# Nanobody variants against a phage gp6-like head-tail connector protein

The target was the phage gp6-like head-tail connector protein from Aeromonadaceae.

Target sequence: MLLITVAEAKAQCRIEPDEVDEDALLTGLIEAAISHIQSDINKPLVAVGEEGQVLTPALKLAALLLIGHWYTNREAVVTGTIATTLPLAYESLIHPYREIVVG

Starting nanobody, numbered sequentially rather than by an antibody scheme: EVQLVESGGGVVQPGGSLRLSCAASGSIEEFLDAYWYRQAAGIERELIATILGSGDTSYVDSVKGRFTISRDNSENTMYLQMNSLRAEDTGLYYCAARIKRGGLASDYWGQGTLVTVSS

Predicted structure:
Amino acid sequence: MLLITVAEAKAQCRIEPDEVDEDALLTGLIEAAISHIQSDINKPLVAVGEEGQVLTPALKLAALLLIGHWYTNREAVVTGTIATTLPLAYESLIHPYREIVVG
Amino acid sequence: EVQLVESGGGVVQPGGSLRLSCAASGSIEEFLDAYWYRQAAGIERELIATILGSGDTSYVDSVKGRFTISRDNSENTMYLQMNSLRAEDTGLYYCAARIKRGGLASDYWGQGTLVTVSS
């Protein structure tokens, strides 16, 4: 089960709900956004009632920002440039959830 | 080129209300996501409200229930309704937005509008 639905991703990207041509791309972007955030906060993202970081509203907005960013700039996603460019608010939304890794 | 222009700041008594506006000017394809930040003297700029292209919103706890972010897609404008203002809300309020232009989405900042809450 995806923590963010394709319908939610479509709303963020302003894609019509019944347009299915890009569902595979959106599924990939959802997975990439979740993976990126998990790496950034160094915790697994989980559903309510599971062990790990629950996807709070702030974290959900952070994921949707990444999805929308990569979708809008999808030529850059294809070329692999997205890992170094983040939306302005992403940092602000993620910051409270970061753990300092002591090694 | 693309500019965000804030308006609506001013002096208001505690408990009062203000409505801030942020309009995008220039050639844009889409006004995608929008944010309000504020900066009090000696403090780093703080994200206080977010509204996404999906319509989803988020607020920091200190403004939740008092401030409402909204947008008018037809006018490429967003708003911040600030109610029940407190002295601690005094500061510069900046709008920022993710805007699609030339096929790419980038973030832009406004110049800031001053809000002073004082008796």

All structures and outcomes here were computed from predicted interfaces, not measured.

Design 1. The starting nanobody, the first template, received S54F in CDR2. The serine had rested against target A11 and Q12, with a backbone hydrogen bond to Q12. The mutation was predicted to be harmful and was dropped. No reliable binding pose emerged, possibly because a phenyl ring was too bulky so close to the target helix.

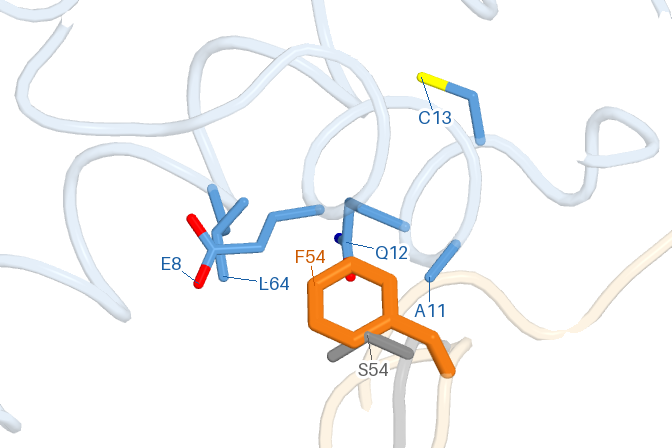
S54F overlaid on the template's pose near target A11 and Q12, with the old side chain gray, the new one orange and target residues blue. Throughout, dashed lines are the polar contacts of just the one model drawn; a bond that most other predictions lack is treated as absent in the text.

Design 2. Y35M in CDR1 was paired with G53P in CDR2. The tyrosine had touched target L65 and A89, and the glycine backbone had hydrogen-bonded to target Q12. This design outperformed the template in silico and replaced it. M35 kept only the A89 contact, while P53 lay against target R14. Binder R98 gained a hydrogen bond to target H69, and binder F31 lost its backbone bond to R14. Binder R71 no longer sat near R14, which may have eased repulsion between their positive charges. Neither mutation could be credited alone.

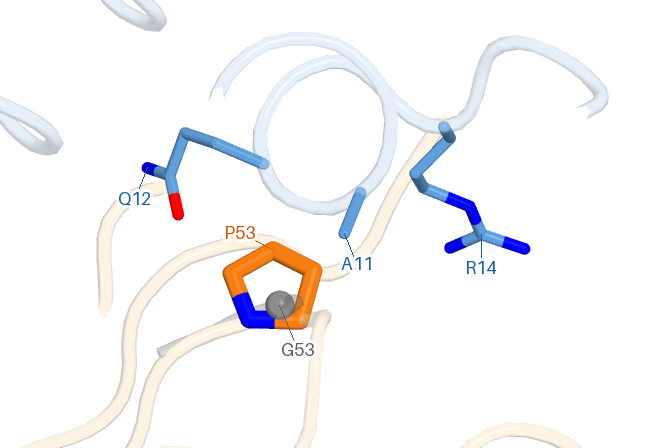
G53P beside target A11, Q12 and R14.

Design 3. L104R put a long, charged side chain in CDR3, where leucine had contacted target N73. The result was inferior by the score, so the template kept L104. The complex could not be modelled with confidence, leaving no contacts to explain the decline.

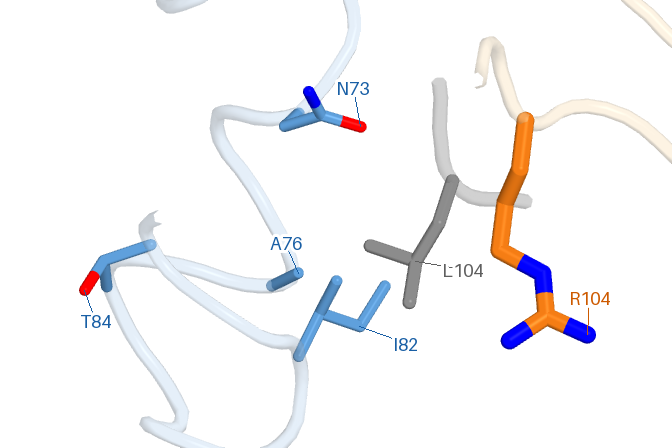
L104R near target N73, A76, I82 and T84.

Design 4. P53S in CDR2 and L104G in CDR3 replaced residues that had touched target R14 and N73, respectively. The pair underperformed badly in silico and was set aside. No dependable pose was found. Both mutations could have made their loops more flexible, but their effects could not be separated.

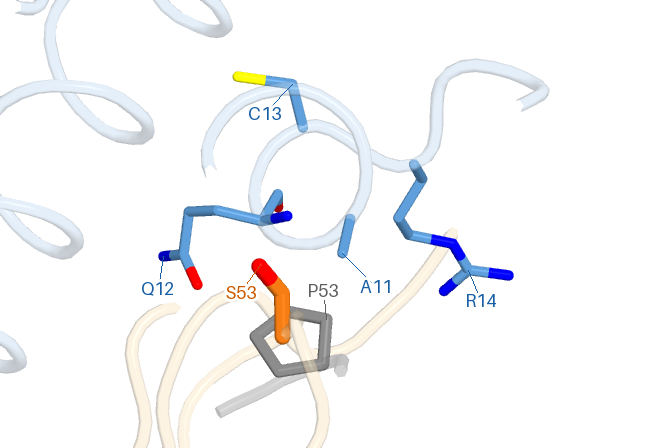
P53S overlaid on the template's pose, with target A11, Q12, C13 and R14.

Design 5. R98L changed the CDR3 arginine that had hydrogen-bonded to target H69 and leaned on target P87. It was predicted to be very harmful, and design 2 remained the template. The nanobody's placement became uncertain. One possible reason was that a shorter, branched side chain could not reach H69.

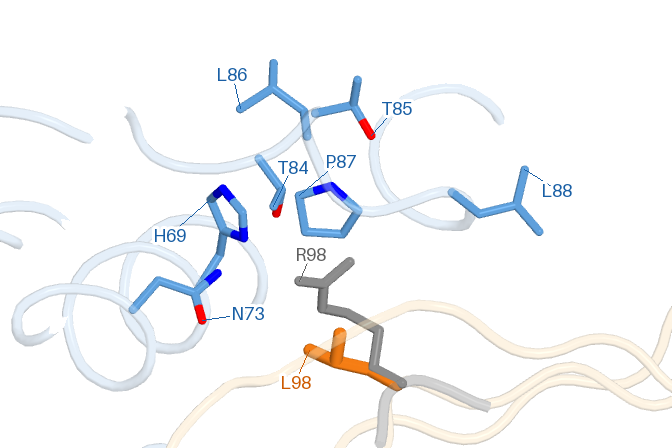
R98L overlaid on the template's pose near target H69, N73, P87 and L88.

Design 6. R98F put an aromatic ring in place of the same arginine, with its contacts to target H69 and P87. By the score this design was superior, and it became the template. F98 lay against target H69 and T72, while binder Y37 lost its hydrogen bond to target S92. Given the leucine result, hydrophobicity alone seemed insufficient, and a flat ring probably fitted this helix surface better.

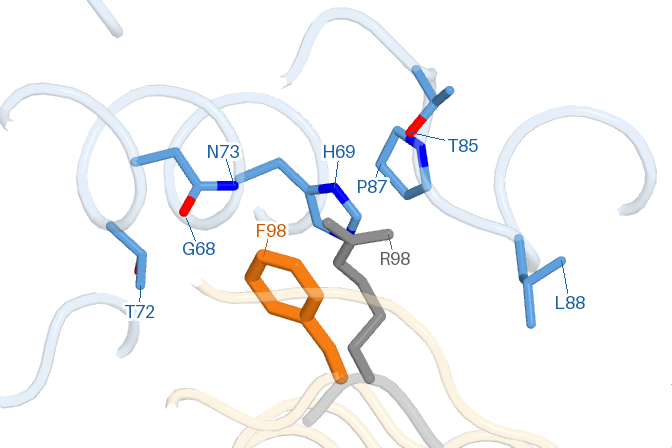
R98F among target H69, T72, N73 and P87.

Design 7. S58W enlarged a CDR2 residue that had only grazed target L61 and L93. The mutation was predicted to be helpful and was carried into the template. Tryptophan made full contact with both leucines and also reached target P57 and A58. Its broad ring likely covered a nonpolar patch that serine had left mostly open.

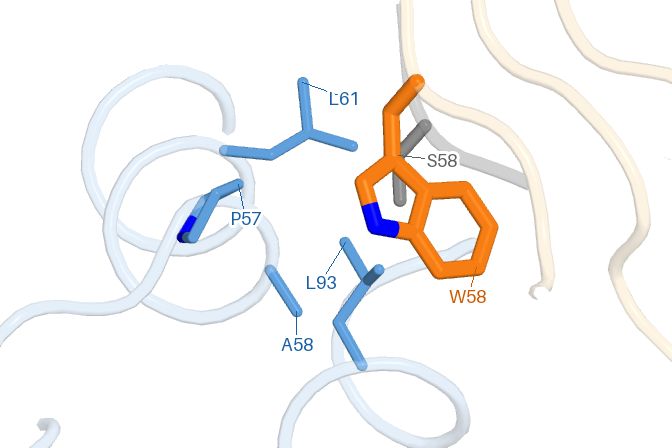
S58W with target P57, A58, L61 and L93.

Design 8. F31D in CDR1 was combined with F98Y in CDR3. F31 had made no consistent target contact, whereas F98 had touched target H69 and T72. The combination underperformed in silico and was not kept. D31 formed a backbone hydrogen bond to target R14, and Y98 stayed on H69 but exchanged the T72 contact for a hydrogen bond to target N73. Binder R71 again lay near R14. That repulsion or the lost packing may have outweighed the new bonds, though neither mutation was tested alone.

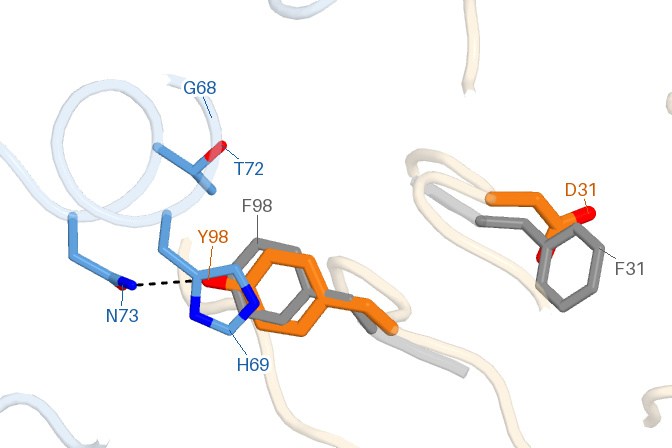
F98Y and F31D, with target G68, H69, T72 and N73.

Design 9. A105Q lengthened a CDR3 alanine that had sat against target T72 and made a backbone hydrogen bond to target N73. It was far inferior by the score, and alanine stayed. Glutamine still touched T72, but the bond to N73 disappeared, and binder L32 and K100 both lost contact with T72. A small residue here probably let the loop lie close to the helix.

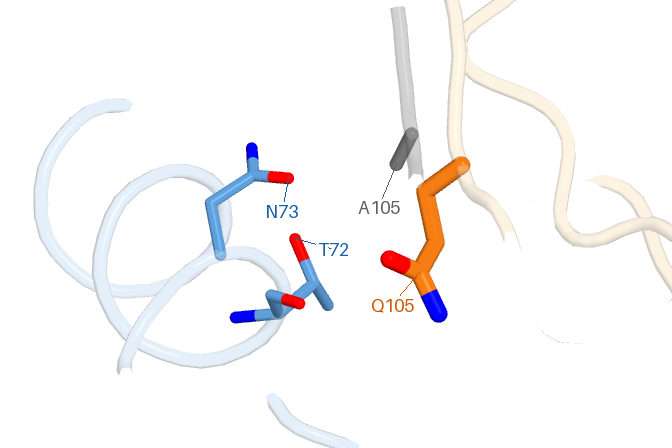
A105Q next to target T72 and N73.

Design 10. W58Y placed a smaller aromatic residue in CDR2, where tryptophan had covered target P57, A58, L61 and L93. The exchange was predicted to be harmless but no improvement, so the template kept W58. Tyrosine retained all of these contacts except P57. Elsewhere, binder M35 left target A89, and binder Y37 lost a hydrogen bond to the backbone of target L88. Either ring appeared large enough for the important part of the patch.

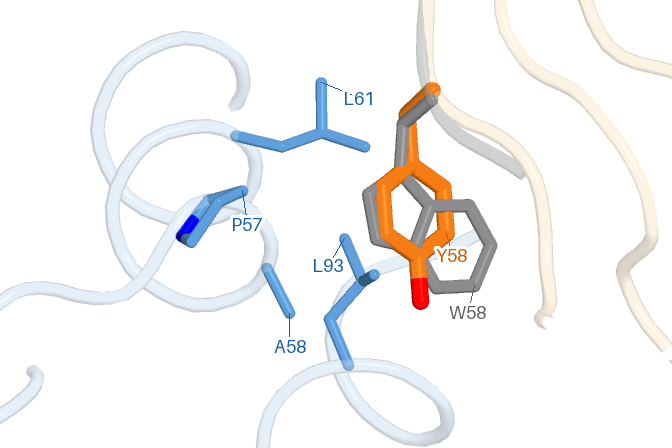
W58Y beside target P57, A58, L61 and L93.

Design 11. T50W in CDR2 came together with F98T in CDR3. T50 had contacted target L61, and F98 had contacted target H69 and T72. In silico the design underperformed by a wide margin, and both mutations were discarded. W50 reached target L61, L65 and L93, but T98 had no stable contact, and binder W58 lost target P57 and A58. Removing the ring at 98 was a plausible cause, although the bulky W50 could also have disturbed its neighbours.

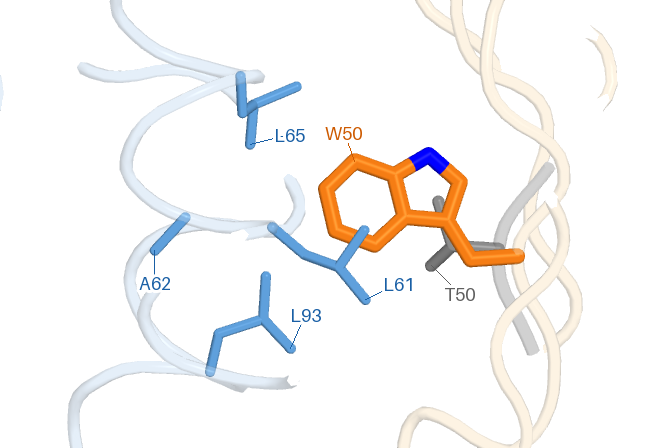
T50W among target L61, A62, L65 and L93.

Design 12. D33T altered the CDR1 aspartate that had hydrogen-bonded to target Q12 and touched target L65. This was predicted to be harmful and was not adopted. Threonine kept the L65 contact without the hydrogen bond, several other contacts shifted, and binder R71 came near the like-charged target R14. The carboxylate probably accepted a bond from Q12 that the shorter reach of a hydroxyl did not allow.

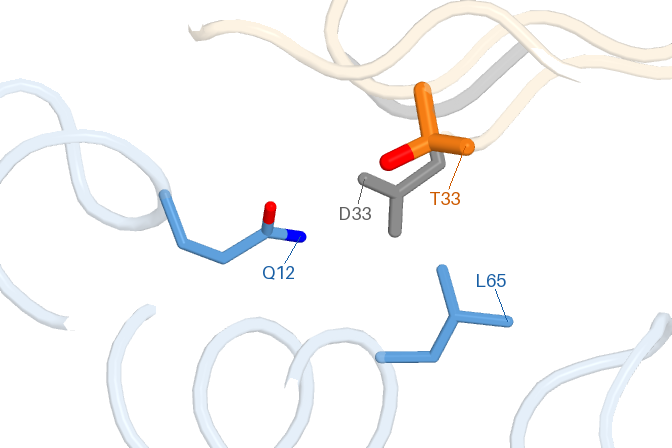
D33T with target Q12 and L65.

Design 13. F98I substituted a branched aliphatic side chain for the CDR3 ring that had rested on target H69 and T72. The score placed it as markedly inferior, and F98 was retained. Isoleucine contacted P87 and L88 in a target loop instead, and binder Y37 and D107 both lost their hydrogen bonds to the L88 backbone. It appeared both to leave the helix uncovered and to unsettle the contacts with that loop.

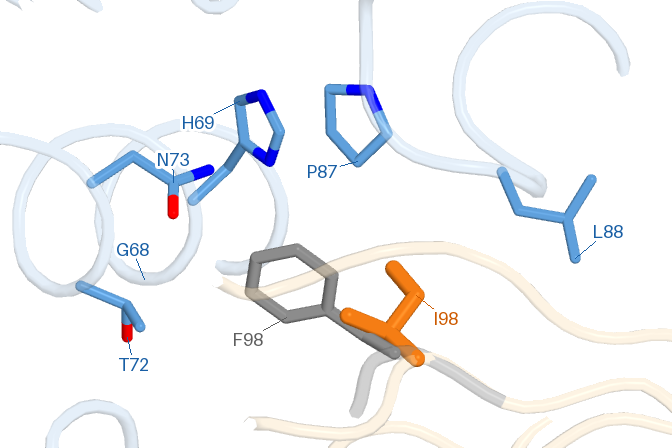
F98I among target H69, T72, P87 and L88.

Design 14. L104V shortened the CDR3 leucine that had lain against target N73. The design performed about level with the template in silico and did not replace it. Valine only brushed target N73 and I82, suggesting that close packing at 104 contributed little in this template.

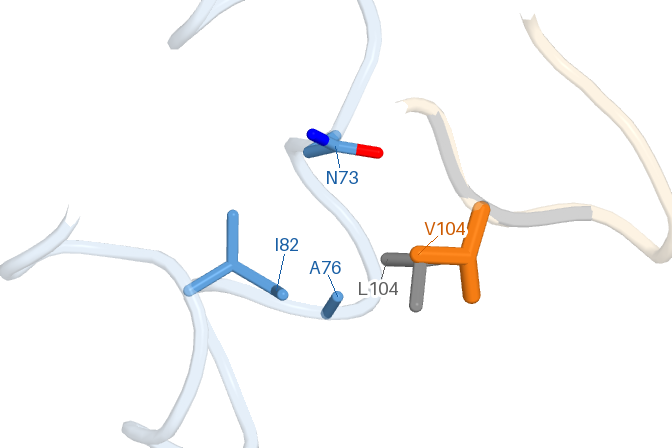
L104V near target N73, A76 and I82.

Design 15. D33H put an imidazole ring in CDR1, where aspartate had bonded to target Q12 and contacted target L65. It was predicted to be strongly harmful, so D33 stayed. Like threonine, histidine kept L65 but lost the Q12 bond, and binder R71 again approached target R14. The shared pattern pointed to a role for aspartate's hydrogen bond and perhaps its negative charge, with histidine's bulk a possible further cost.

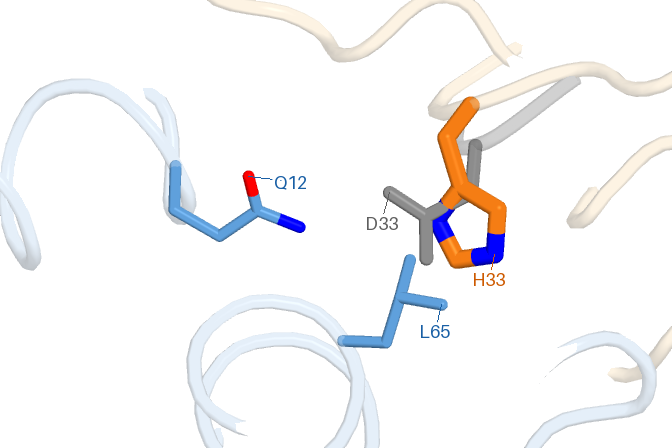
D33H beside target Q12 and L65.

Design 16. S106D added a negative charge at a CDR3 position that had no persistent target contact. The design was neither superior nor inferior by the score, and the template was unchanged. Aspartate made only glancing contact with target T85, so the position probably lay too far toward the edge of the interface for this mutation to matter.

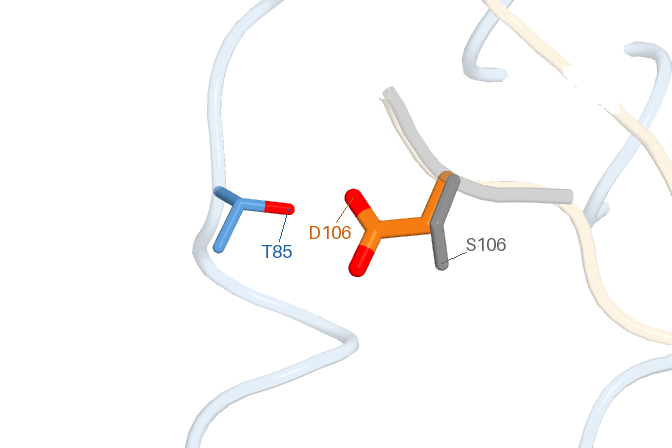
S106D near target T85.

Design 17. P53Q replaced the CDR2 proline that had rested against target R14. It underperformed in silico, and proline was kept. Glutamine also touched R14, and binder L52 gained contact with target L65, but binder L32 and K100 came away from target T72. Proline's rigid backbone may have mattered more than the R14 contact itself.

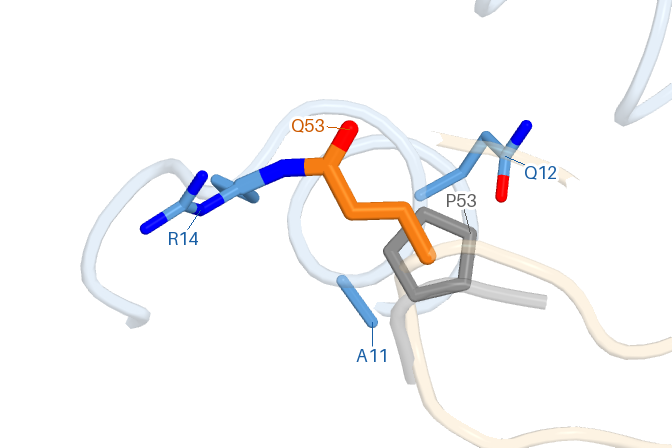
P53Q with target A11, Q12 and R14.

Design 18. L104R was made again, now on a template carrying W58 and F98, in which the CDR3 leucine still touched target N73. This time it was predicted to be harmless, with no gain, and was not carried forward. Arginine skimmed target N73, A76 and T81, while binder W58 lost target P57. The contrast with design 3 suggested that better contacts elsewhere had made this position more tolerant.

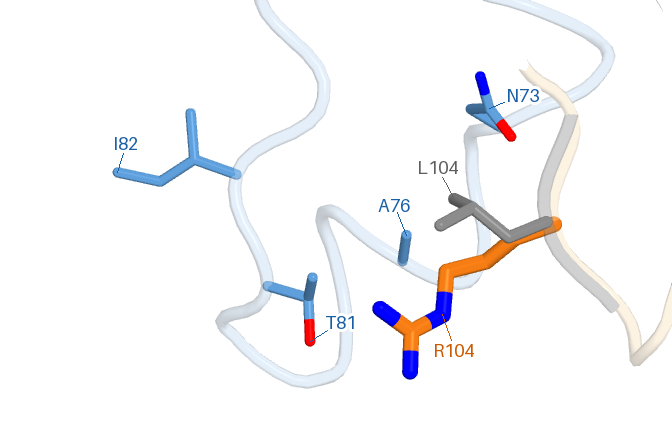
L104R near target N73, A76, T81 and I82.

The best design overall was design 7, which carried Y35M, G53P, S58W and R98F. It was far superior to the starting nanobody by the score, and its interface was predicted with confidence.

Final sequence: EVQLVESGGGVVQPGGSLRLSCAASGSIEEFLDAMWYRQAAGIERELIATILPSGDTWYVDSVKGRFTISRDNSENTMYLQMNSLRAEDTGLYYCAAFIKRGGLASDYWGQGTLVTVSS

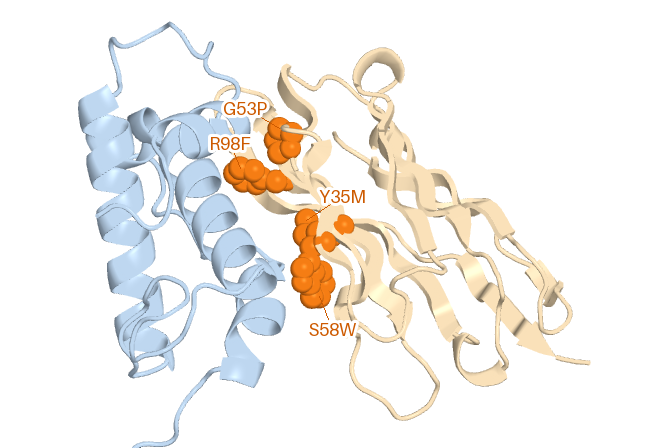
The whole final complex, with the target pale blue, the binder pale orange and side chains that differ from the start as orange spheres.

The predictions favored a binder with two aromatic contacts on the target's helices: phenylalanine at 98 against target H69 and T72, and tryptophan or tyrosine at 58 over target A58, L61 and L93. They also favored aspartate at 33 for its hydrogen bond to target Q12, a small alanine at 105 with its backbone bonded to target N73, and proline at 53 beside target R14. Methionine at 35 accompanied that proline but was never assessed alone. In the best model, binder E30 also formed a salt bridge with target R14, and binder Y37, D107 and W109 gathered around target L88, though none of these positions was varied.

The predictions weighed against aliphatic residues at binder position 98, threonine or histidine at 33, glutamine at 53, and larger side chains such as phenylalanine at 54 or glutamine at 105. Several inferior designs also brought binder R71 close to target R14, a pairing probably best avoided. Binder positions 104 and 106 tolerated the mutations tried once both aromatic contacts were present, but offered no predicted gain.